Designing a minibinder against UPF0235 protein A2384_04735

The target, UPF0235 protein A2384_04735: MFDSLIAELAEKGIVRFFVRARPGAQRTEATEKMDDESIKISVAAPPEGGKANAALIKFLAKEFTVPAANVKIVSGKTARMKLVQIRLLGL

The starting minibinder, 94 residues long: MITEEEFEERIDRLAEIGEEYENLDPSEKGKMDPATEREMLELLAEIKEFIASMKDPAKRKKYALLYYAFNRIRREWAGGDEEADEAEYRALAA

The predicted pose of the binder on its target:
Amino acid sequence: MFDSLIAELAEKGIVRFFVRARPGAQRTEATEKMDDESIKISVAAPPEGGKANAALIKFLAKEFTVPAANVKIVSGKTARMKLVQIRLLGL
Amino acid sequence: MITEEEFEERIDRLAEIGEEYENLDPSEKGKMDPATEREMLELLAEIKEFIASMKDPAKRKKYALLYYAFNRIRREWAGGDEEADEAEYRALAA
Repeated sequence: MFDSLIAELAEKGIVRFFVRARPGAQRTEATEKMDDESIKISVAAPPEGGKANAALIKFLAKEFTVPAANVKIVSGKTARMKLVQIRLLGL
Repeated sequence: MITEEEFEERIDRLAEIGEEYENLDPSEKGKMDPATEREMLELLAEIKEFIASMKDPAKRKKYALLYYAFNRIRREWAGGDEEADEAEYRALAA
């Protein structure tokens, strides 16, 4: 599901995309690419206290093979629709 | 009209402001510095004009959503009218 975004990150060193986060799931996984190209991600963490955001960042860092510090929510941290930015570090 | 390179630079700057805002402690979120608010308004106006000139509807729709996301930060920080912002987004994406 992230293959084209991973390729863009490798080529340009940066990628930005929208995530529709659904907290409170049993497992963290990308479930659907929407018509507007946002990616629906279920998150195995409760929504409060930043727990869902932390789990989302960790999941994306793993999927993109970057440090968690390179994954940032640049808009919509408290919203369902989040703008995520990922940078390639030192490659 | 700004160039494509300048457009990308404005997006980068908006993302820097957005990251700074999103990392604030909720108790410290409130009043945007007037200089930062003015900078955001100028950046948003410039990228909006560039997006409106895009000939590819799919590309215009994509960047209109990105514009809306950054304008949301400005609204959350400095105040504003969500319905007006949504109408502006729909017009830009059309």

The site is a set of target strands and loops, where nonpolar Phe18, Val74, Met81 and Leu83 lie among basic Arg16, Lys72, Lys77 and Arg87 and acidic Asp35, Asp36 and Glu37. The binder meets it with helices 1 and 3. All structures and binding outcomes here are computed predictions, not measurements. Each trial modifies the working design, meaning the best so far, and is compared with it.

1. I11Y+R72Y+I73L. Binder Ile11, in helix 1, rests on target Arg16; in helix 3, Arg72 grazes target Ala79 and Ile73 meets target Ser75. The combination is predicted to be severely damaging. No reliable bound arrangement emerges, so contacts cannot say why.

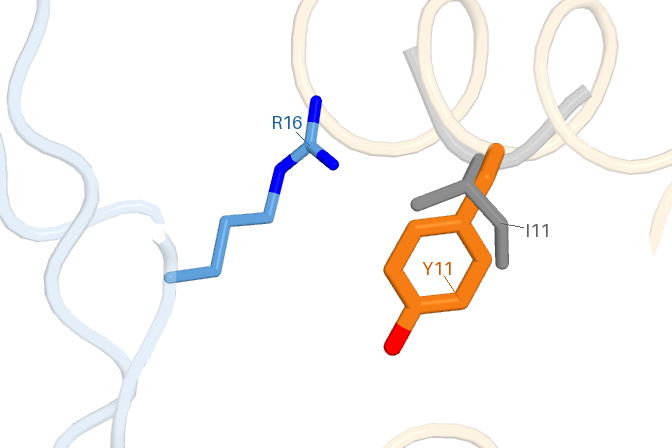
I11Y overlaid on the earlier pose near target Arg16, with the old side chain gray, the new one orange and the target blue. Dashes in these pictures mark polar contacts in a single prediction; only those that persist from model to model count as bonds in the text.

2. D12Q+E22K+F70A. Binder Asp12 pairs with target Arg16, Glu22 hydrogen-bonds to the target backbone at Gly76 and Lys77, and Phe70 touches target Leu83. The variant scores far below the working design and cannot be placed confidently. Removing acids that face basic residues is a plausible cause.

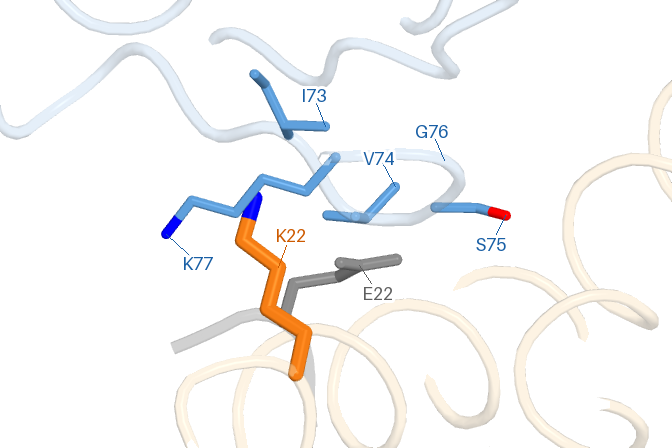
E22K overlaid on the earlier pose, beside target Ile73 through Lys77.

3. I17V+E19D+A69F. Binder Ile17 has no lasting target contact, Glu19 pairs with target Lys72, and Ala69 nestles against target Phe18 and Leu83, its backbone bonding to Ser75. A weaker binder is expected. Asp19 switches to target Lys77, while Phe69 loses Leu83 and the backbone bond, suggesting that the ring is too bulky here.

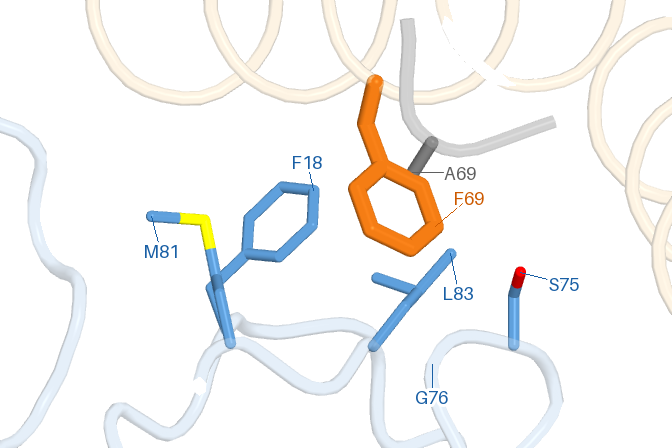
A69F among target Phe18, Ser75, Met81 and Leu83.

4. I11E+A15L+N23W. Binder Ile11 and Ala15 lie against target Arg16 and Val74 respectively, and loop residue Asn23 hydrogen-bonds to target Lys77. By the model, binding becomes much less likely. With no dependable pose, the cause stays open.

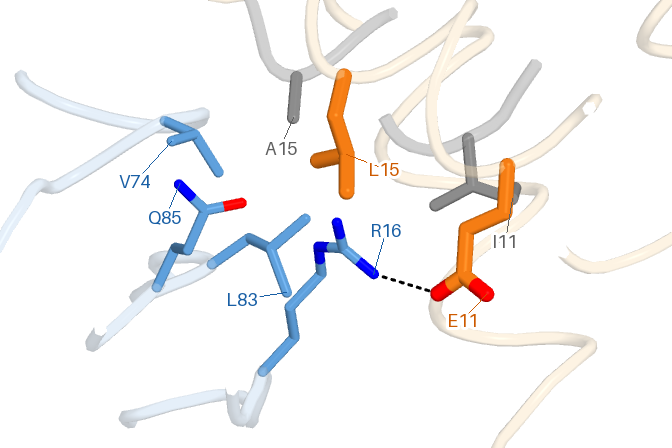
A15L+I11E near target Arg16, Val74, Leu83 and Gln85.

5. A15V+L66Y+E88A. Binder Ala15 touches target Val74, Leu66 in helix 3 just reaches target Phe18 and Leu83, and Glu88 in helix 4 is off the interface. This variant outperforms the start in silico and becomes the working design. Val15 adds target Arg16, Tyr66 settles onto Phe18 and Leu83, and binder Lys61 gains a salt bridge to target Asp35. Fuller coverage of the nonpolar surface probably helps, though no substitution is tested alone.

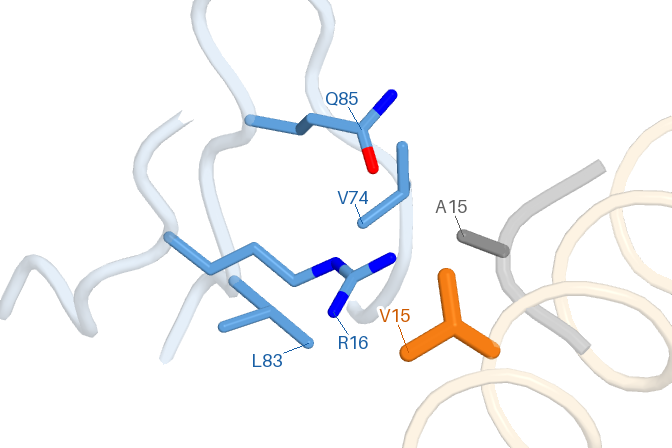
A15V near target Arg16, Val74, Leu83 and Gln85.

6. V15E+L65S+Y66W. Binder Val15 contacts target Arg16 and Val74, Leu65 covers target Phe18, Asp36 and Met81, and Tyr66 lies on target Phe18 and Leu83. The result is expected to be a far weaker binder. It has no trustworthy pose, perhaps because two nonpolar contact residues turn polar.

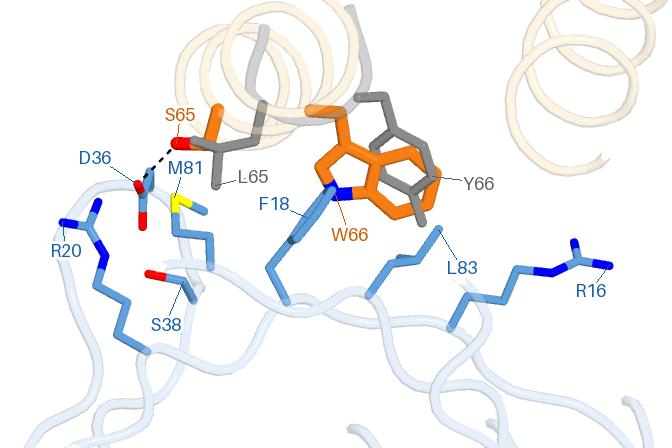
L65S+Y66W with target Phe18, Asp36, Met81 and Leu83.

7. D12Y+Y66W+R72V. Binder Asp12 forms a salt bridge with target Arg16, Tyr66 covers target Phe18 and Leu83, and Arg72 brushes target Ala79. The set underperforms badly in silico. Tyr12 and Trp66 both lean on Arg16, Trp66 keeps the tyrosine's partners, and Val72 makes no stable contact. Aromatic packing may be a poor replacement for the charge pair.

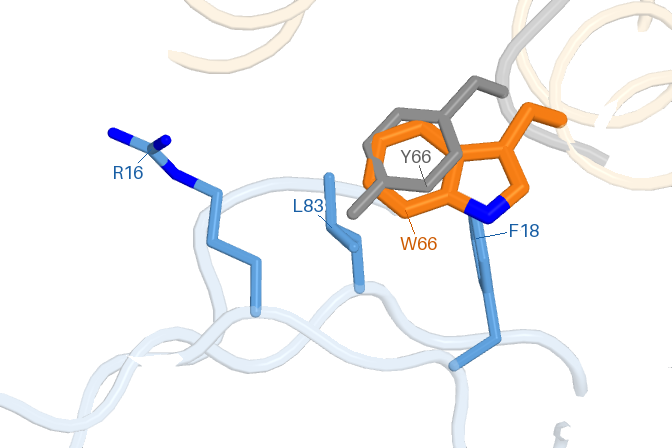
Y66W with target Arg16, Phe18 and Leu83.

8. K59H+L65R+Y66Q. In helix 3, Lys59 skims target Glu37, while Leu65 and Tyr66 share target Phe18. The variant scores far below the working design. His59 has no steady partner, Arg65 forms a salt bridge with target Asp36, and Gln66 hydrogen-bonds to target Arg16 but leaves Phe18. Binder Asp12 trades Arg16 for target Arg87. The new polar bonds apparently cannot make up for reduced nonpolar cover.

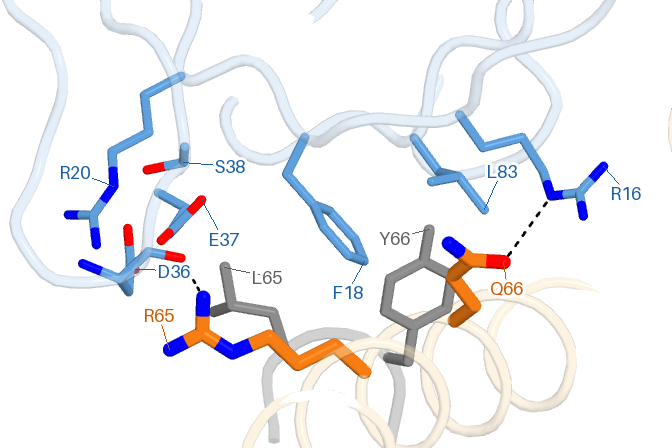
L65R+Y66Q with target Arg16, Phe18, Asp36 and Leu83.

9. A45P+K55E+W77Y. Binder Ala45 in helix 2, Lys55 in a loop and Trp77 in helix 3 all lack steady target contacts. The combination is predicted to be advantageous and is carried forward. The replacements stay off the interface too. Elsewhere, binder Glu19 gains target Val74 and Glu22 regains a bond to the backbone of target Lys77. Any effect seems indirect, and the contacts do not clearly explain it.

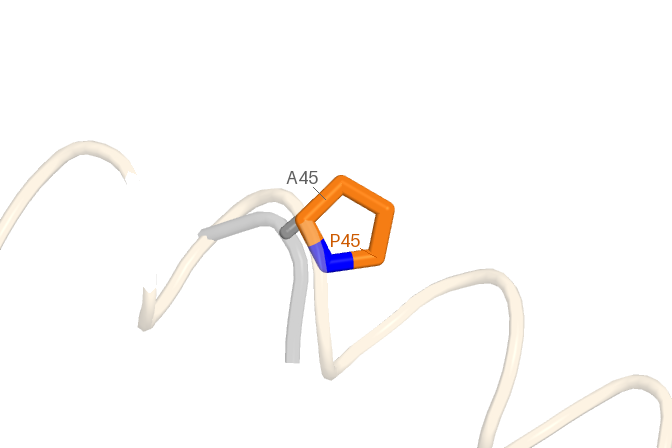
A45P, with no target residue close enough to draw.

10. K61H+K62H+Y89R. Binder Lys61 and Lys62 pair with target Asp35 and Glu37 respectively, and Tyr89 in helix 4 grazes target Asp36. The model makes this variant much less likely to bind. Both salt bridges vanish, and of the new residues only His62 even brushes the target. Histidine, shorter and mostly neutral, probably suits this acidic patch poorly.

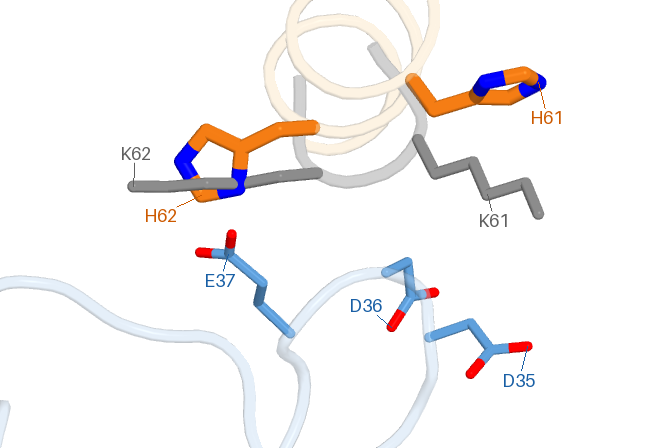
K61H+K62H facing target Asp35, Asp36 and Glu37.

11. N23H+L65K+R72K. Binder Asn23 bonds to target Lys77, Leu65 covers target Phe18, Asp36 and Met81, and Arg72 lightly touches the region around target Gly76. The predicted damage is large. His23 loses the hydrogen bond, and Lys65 pairs with Asp36 but gives up Met81, although binder Lys72 bonds to target Thr78. As in trial 8, a charge at position 65 may cost useful nonpolar packing.

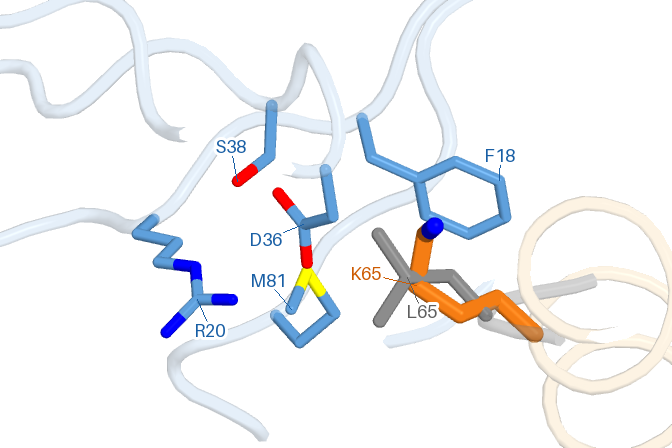
L65K with target Phe18, Asp36 and Met81.

12. V15A+E22D+K59L. Binder Val15 meets target Arg16 and Val74, Glu22 reaches target Ser75 and the Lys77 backbone, and Lys59 skims target Glu37. This variant underperforms in silico. Ala15 loses Val74, Leu59 has no steady partner, and Asp22 touches Val74 and bonds to Lys77 through its own backbone instead. Shorter reach along helix 1 is a likely explanation.

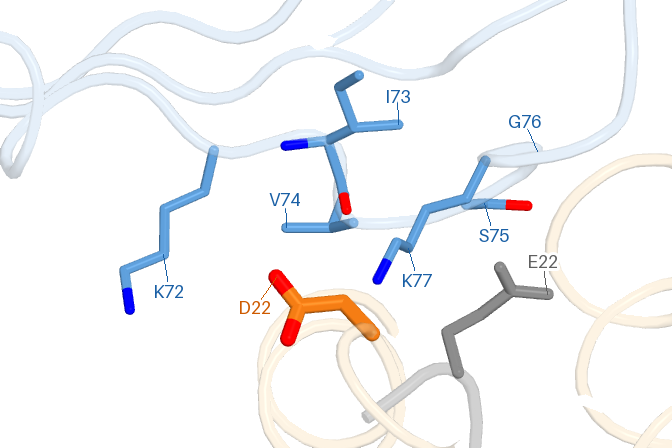
E22D beside target Lys72 through Lys77.

13. I11R+L65S+Y66F. Binder Ile11 now only brushes target Arg16, while Leu65 and Tyr66 together span target Phe18, Met81 and Leu83. Far weaker binding is expected, and the complex is too uncertain to read. Trial 6 also contained L65S, which casts suspicion on the small, polar serine without isolating it.

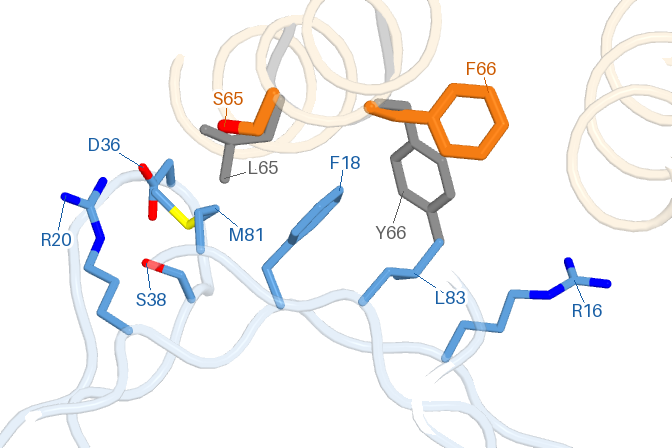
L65S+Y66F overlaid on the earlier pose, near target Phe18, Met81 and Leu83.

14. V15M+K29H+I51T. Binder Val15 sits on target Arg16 and Val74; Lys29 in a loop and Ile51 in helix 2 are off the interface. The variant scores above the working design and replaces it. Met15 keeps both partners and extends to target Leu83 and Gln85, while binder Glu19 moves from target Lys72 to Gln85 and Arg87. His29 and Thr51 make no steady contact, so methionine's flexible reach is a plausible reason, though the three are not separated.

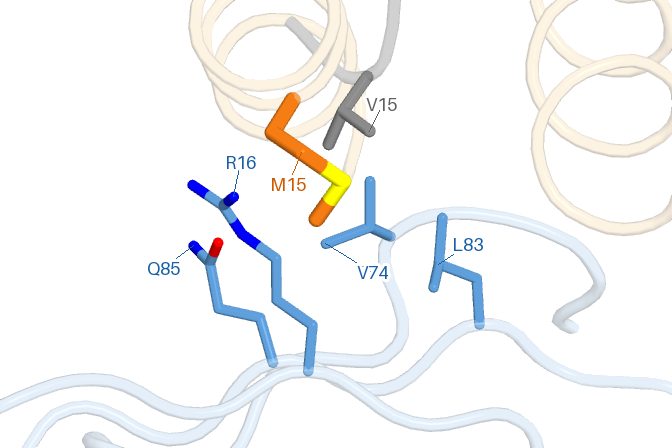
V15M near target Arg16, Val74, Leu83 and Gln85.

15. H29K+R38K+Y68E. Binder His29 and Arg38, the latter in helix 2, lack lasting contacts, while Tyr68 in helix 3 rests on target Met81. The set is predicted to be strongly damaging. Glu68 leaves Met81, and binder Arg72 loses its hydrogen bonds to target Ser75 and the Met81 backbone. The tyrosine ring may both cover the methionine and help position the arginine.

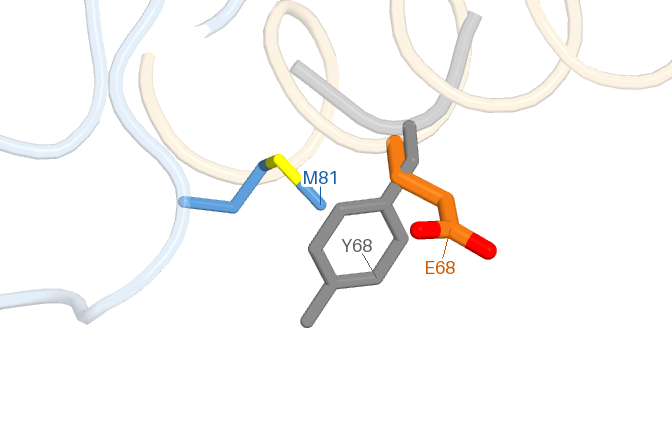
Y68E beside target Met81.

16. M15I+N23D+A69F. Binder Met15 spans target Arg16, Val74, Leu83 and Gln85, Asn23 grazes target Lys72 and Lys77, and Ala69 fits against target Phe18 and Leu83. Binding is much less likely, by the model. Asp23 pairs with Lys77, but Ile15 misses Gln85, and Phe69 again loses Leu83 and the backbone bond to target Ser75. Crowding at position 69 would fit both this result and trial 3.

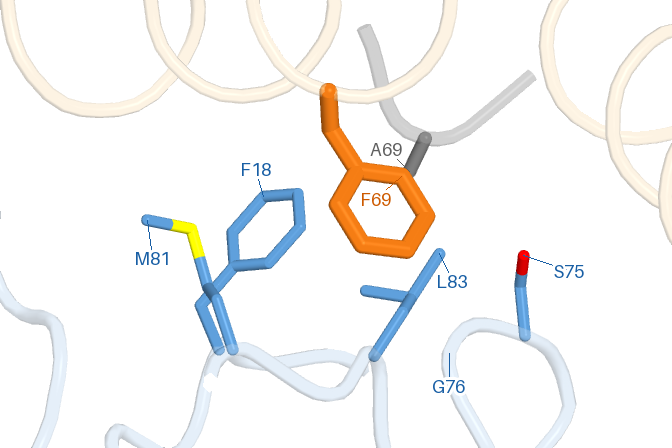
A69F among target Phe18, Ser75, Gly76, Met81 and Leu83.

17. Y68R+F70N+R72K. Binder Tyr68 lies on target Met81, Phe70 just reaches target Leu83, and Arg72 bonds to target Ser75 and the Met81 backbone. The variant scores far below the working design. None of the new residues holds a steady contact, suggesting that this stretch of helix 3 loosens without its rings and arginine's several hydrogen-bond donors.

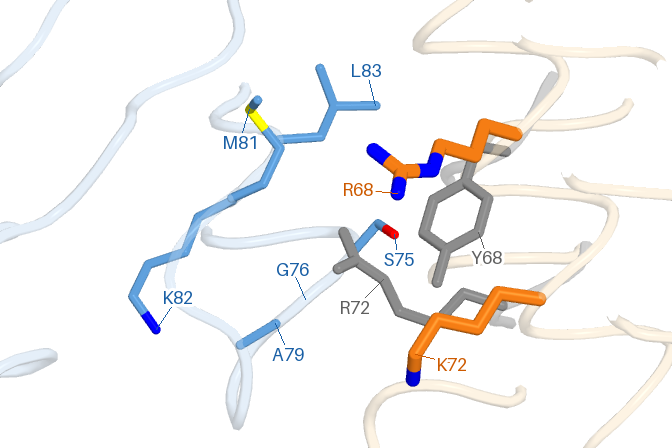
Y68R+R72K near target Ser75, Ala79 and Met81.

18. M15V+R38K+Y68E. Binder Met15 covers target Arg16, Val74, Leu83 and Gln85, Arg38 is off the interface, and Tyr68 touches target Met81. In silico, the variant underperforms by a wide margin. Val15 retreats to Arg16 and Val74, and Glu68 loses Met81. R38K+Y68E is shared with trial 15, and of that pair the loss of the contacting tyrosine seems the likelier cause.

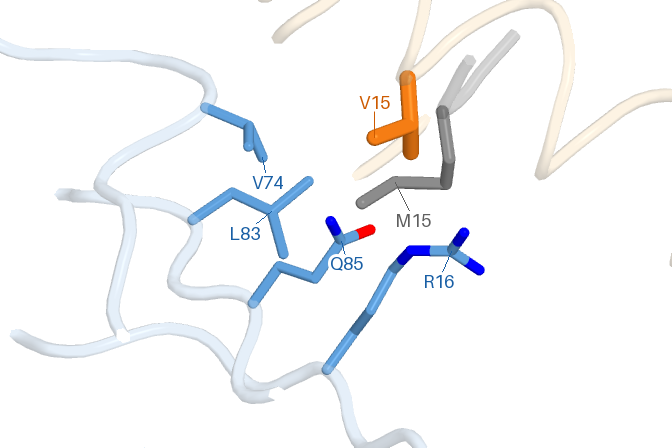
M15V near target Arg16, Val74, Leu83 and Gln85.

19. Y66F+A69G+R72Q. Binder Tyr66 and Ala69 both contact target Phe18 and Leu83, and Arg72 bonds to target Ser75 and Met81. This is expected to be a much weaker binder. Phe66 and Gln72 preserve those contacts, whereas Gly69 keeps its backbone bond to Ser75 but loses its packing. Glycine may leave a gap and loosen the helix, though the missing hydroxyl or charge could also matter.

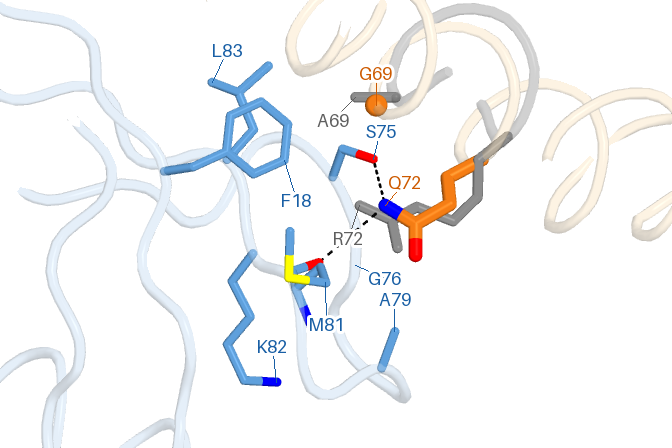
A69G+R72Q with target Phe18, Ser75, Met81 and Leu83.

The best design overall comes from trial 14 and scores far above the start in the model. It carries A15M+K29H+A45P+I51T+K55E+L66Y+W77Y+E88A, and its interface is predicted with confidence.

Its sequence: MITEEEFEERIDRLMEIGEEYENLDPSEHGKMDPATEREMLELLPEIKEFTASMEDPAKRKKYALYYYAFNRIRREYAGGDEEADEAAYRALAA

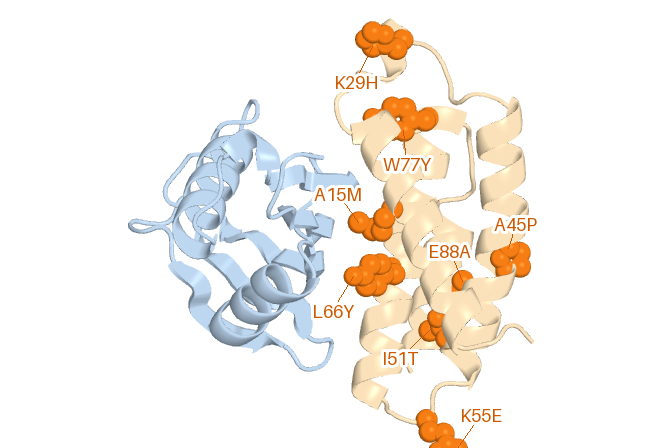
The final complex, with the target pale blue, the binder pale orange and side chains that differ from the start as orange spheres.

Because substitutions always came in groups, preferences at single positions are inferences. The predictions favor a nonpolar center over target Phe18, Met81 and Leu83, supplied by binder Leu65, the rings of Tyr66 and Tyr68, and a small Ala69 whose backbone can reach target Ser75. From helix 1, a long, flexible Met15 extends this cover to target Arg16, Val74 and Gln85.

Around that center they favor complementary charges. Binder Asp12, Glu19 and Glu22 face target Arg16, Arg87 and the Lys72 and Lys77 pair respectively, while binder Lys61 and Lys62 meet target Asp35 and Glu37. Binder Arg72 adds hydrogen bonds to target Ser75 and the Met81 backbone. By the same predictions, a binder should avoid polar or charged residues at 65, charges at 68, phenylalanine or glycine at 69, and the loss of the charges at 12, 22, 61 and 62.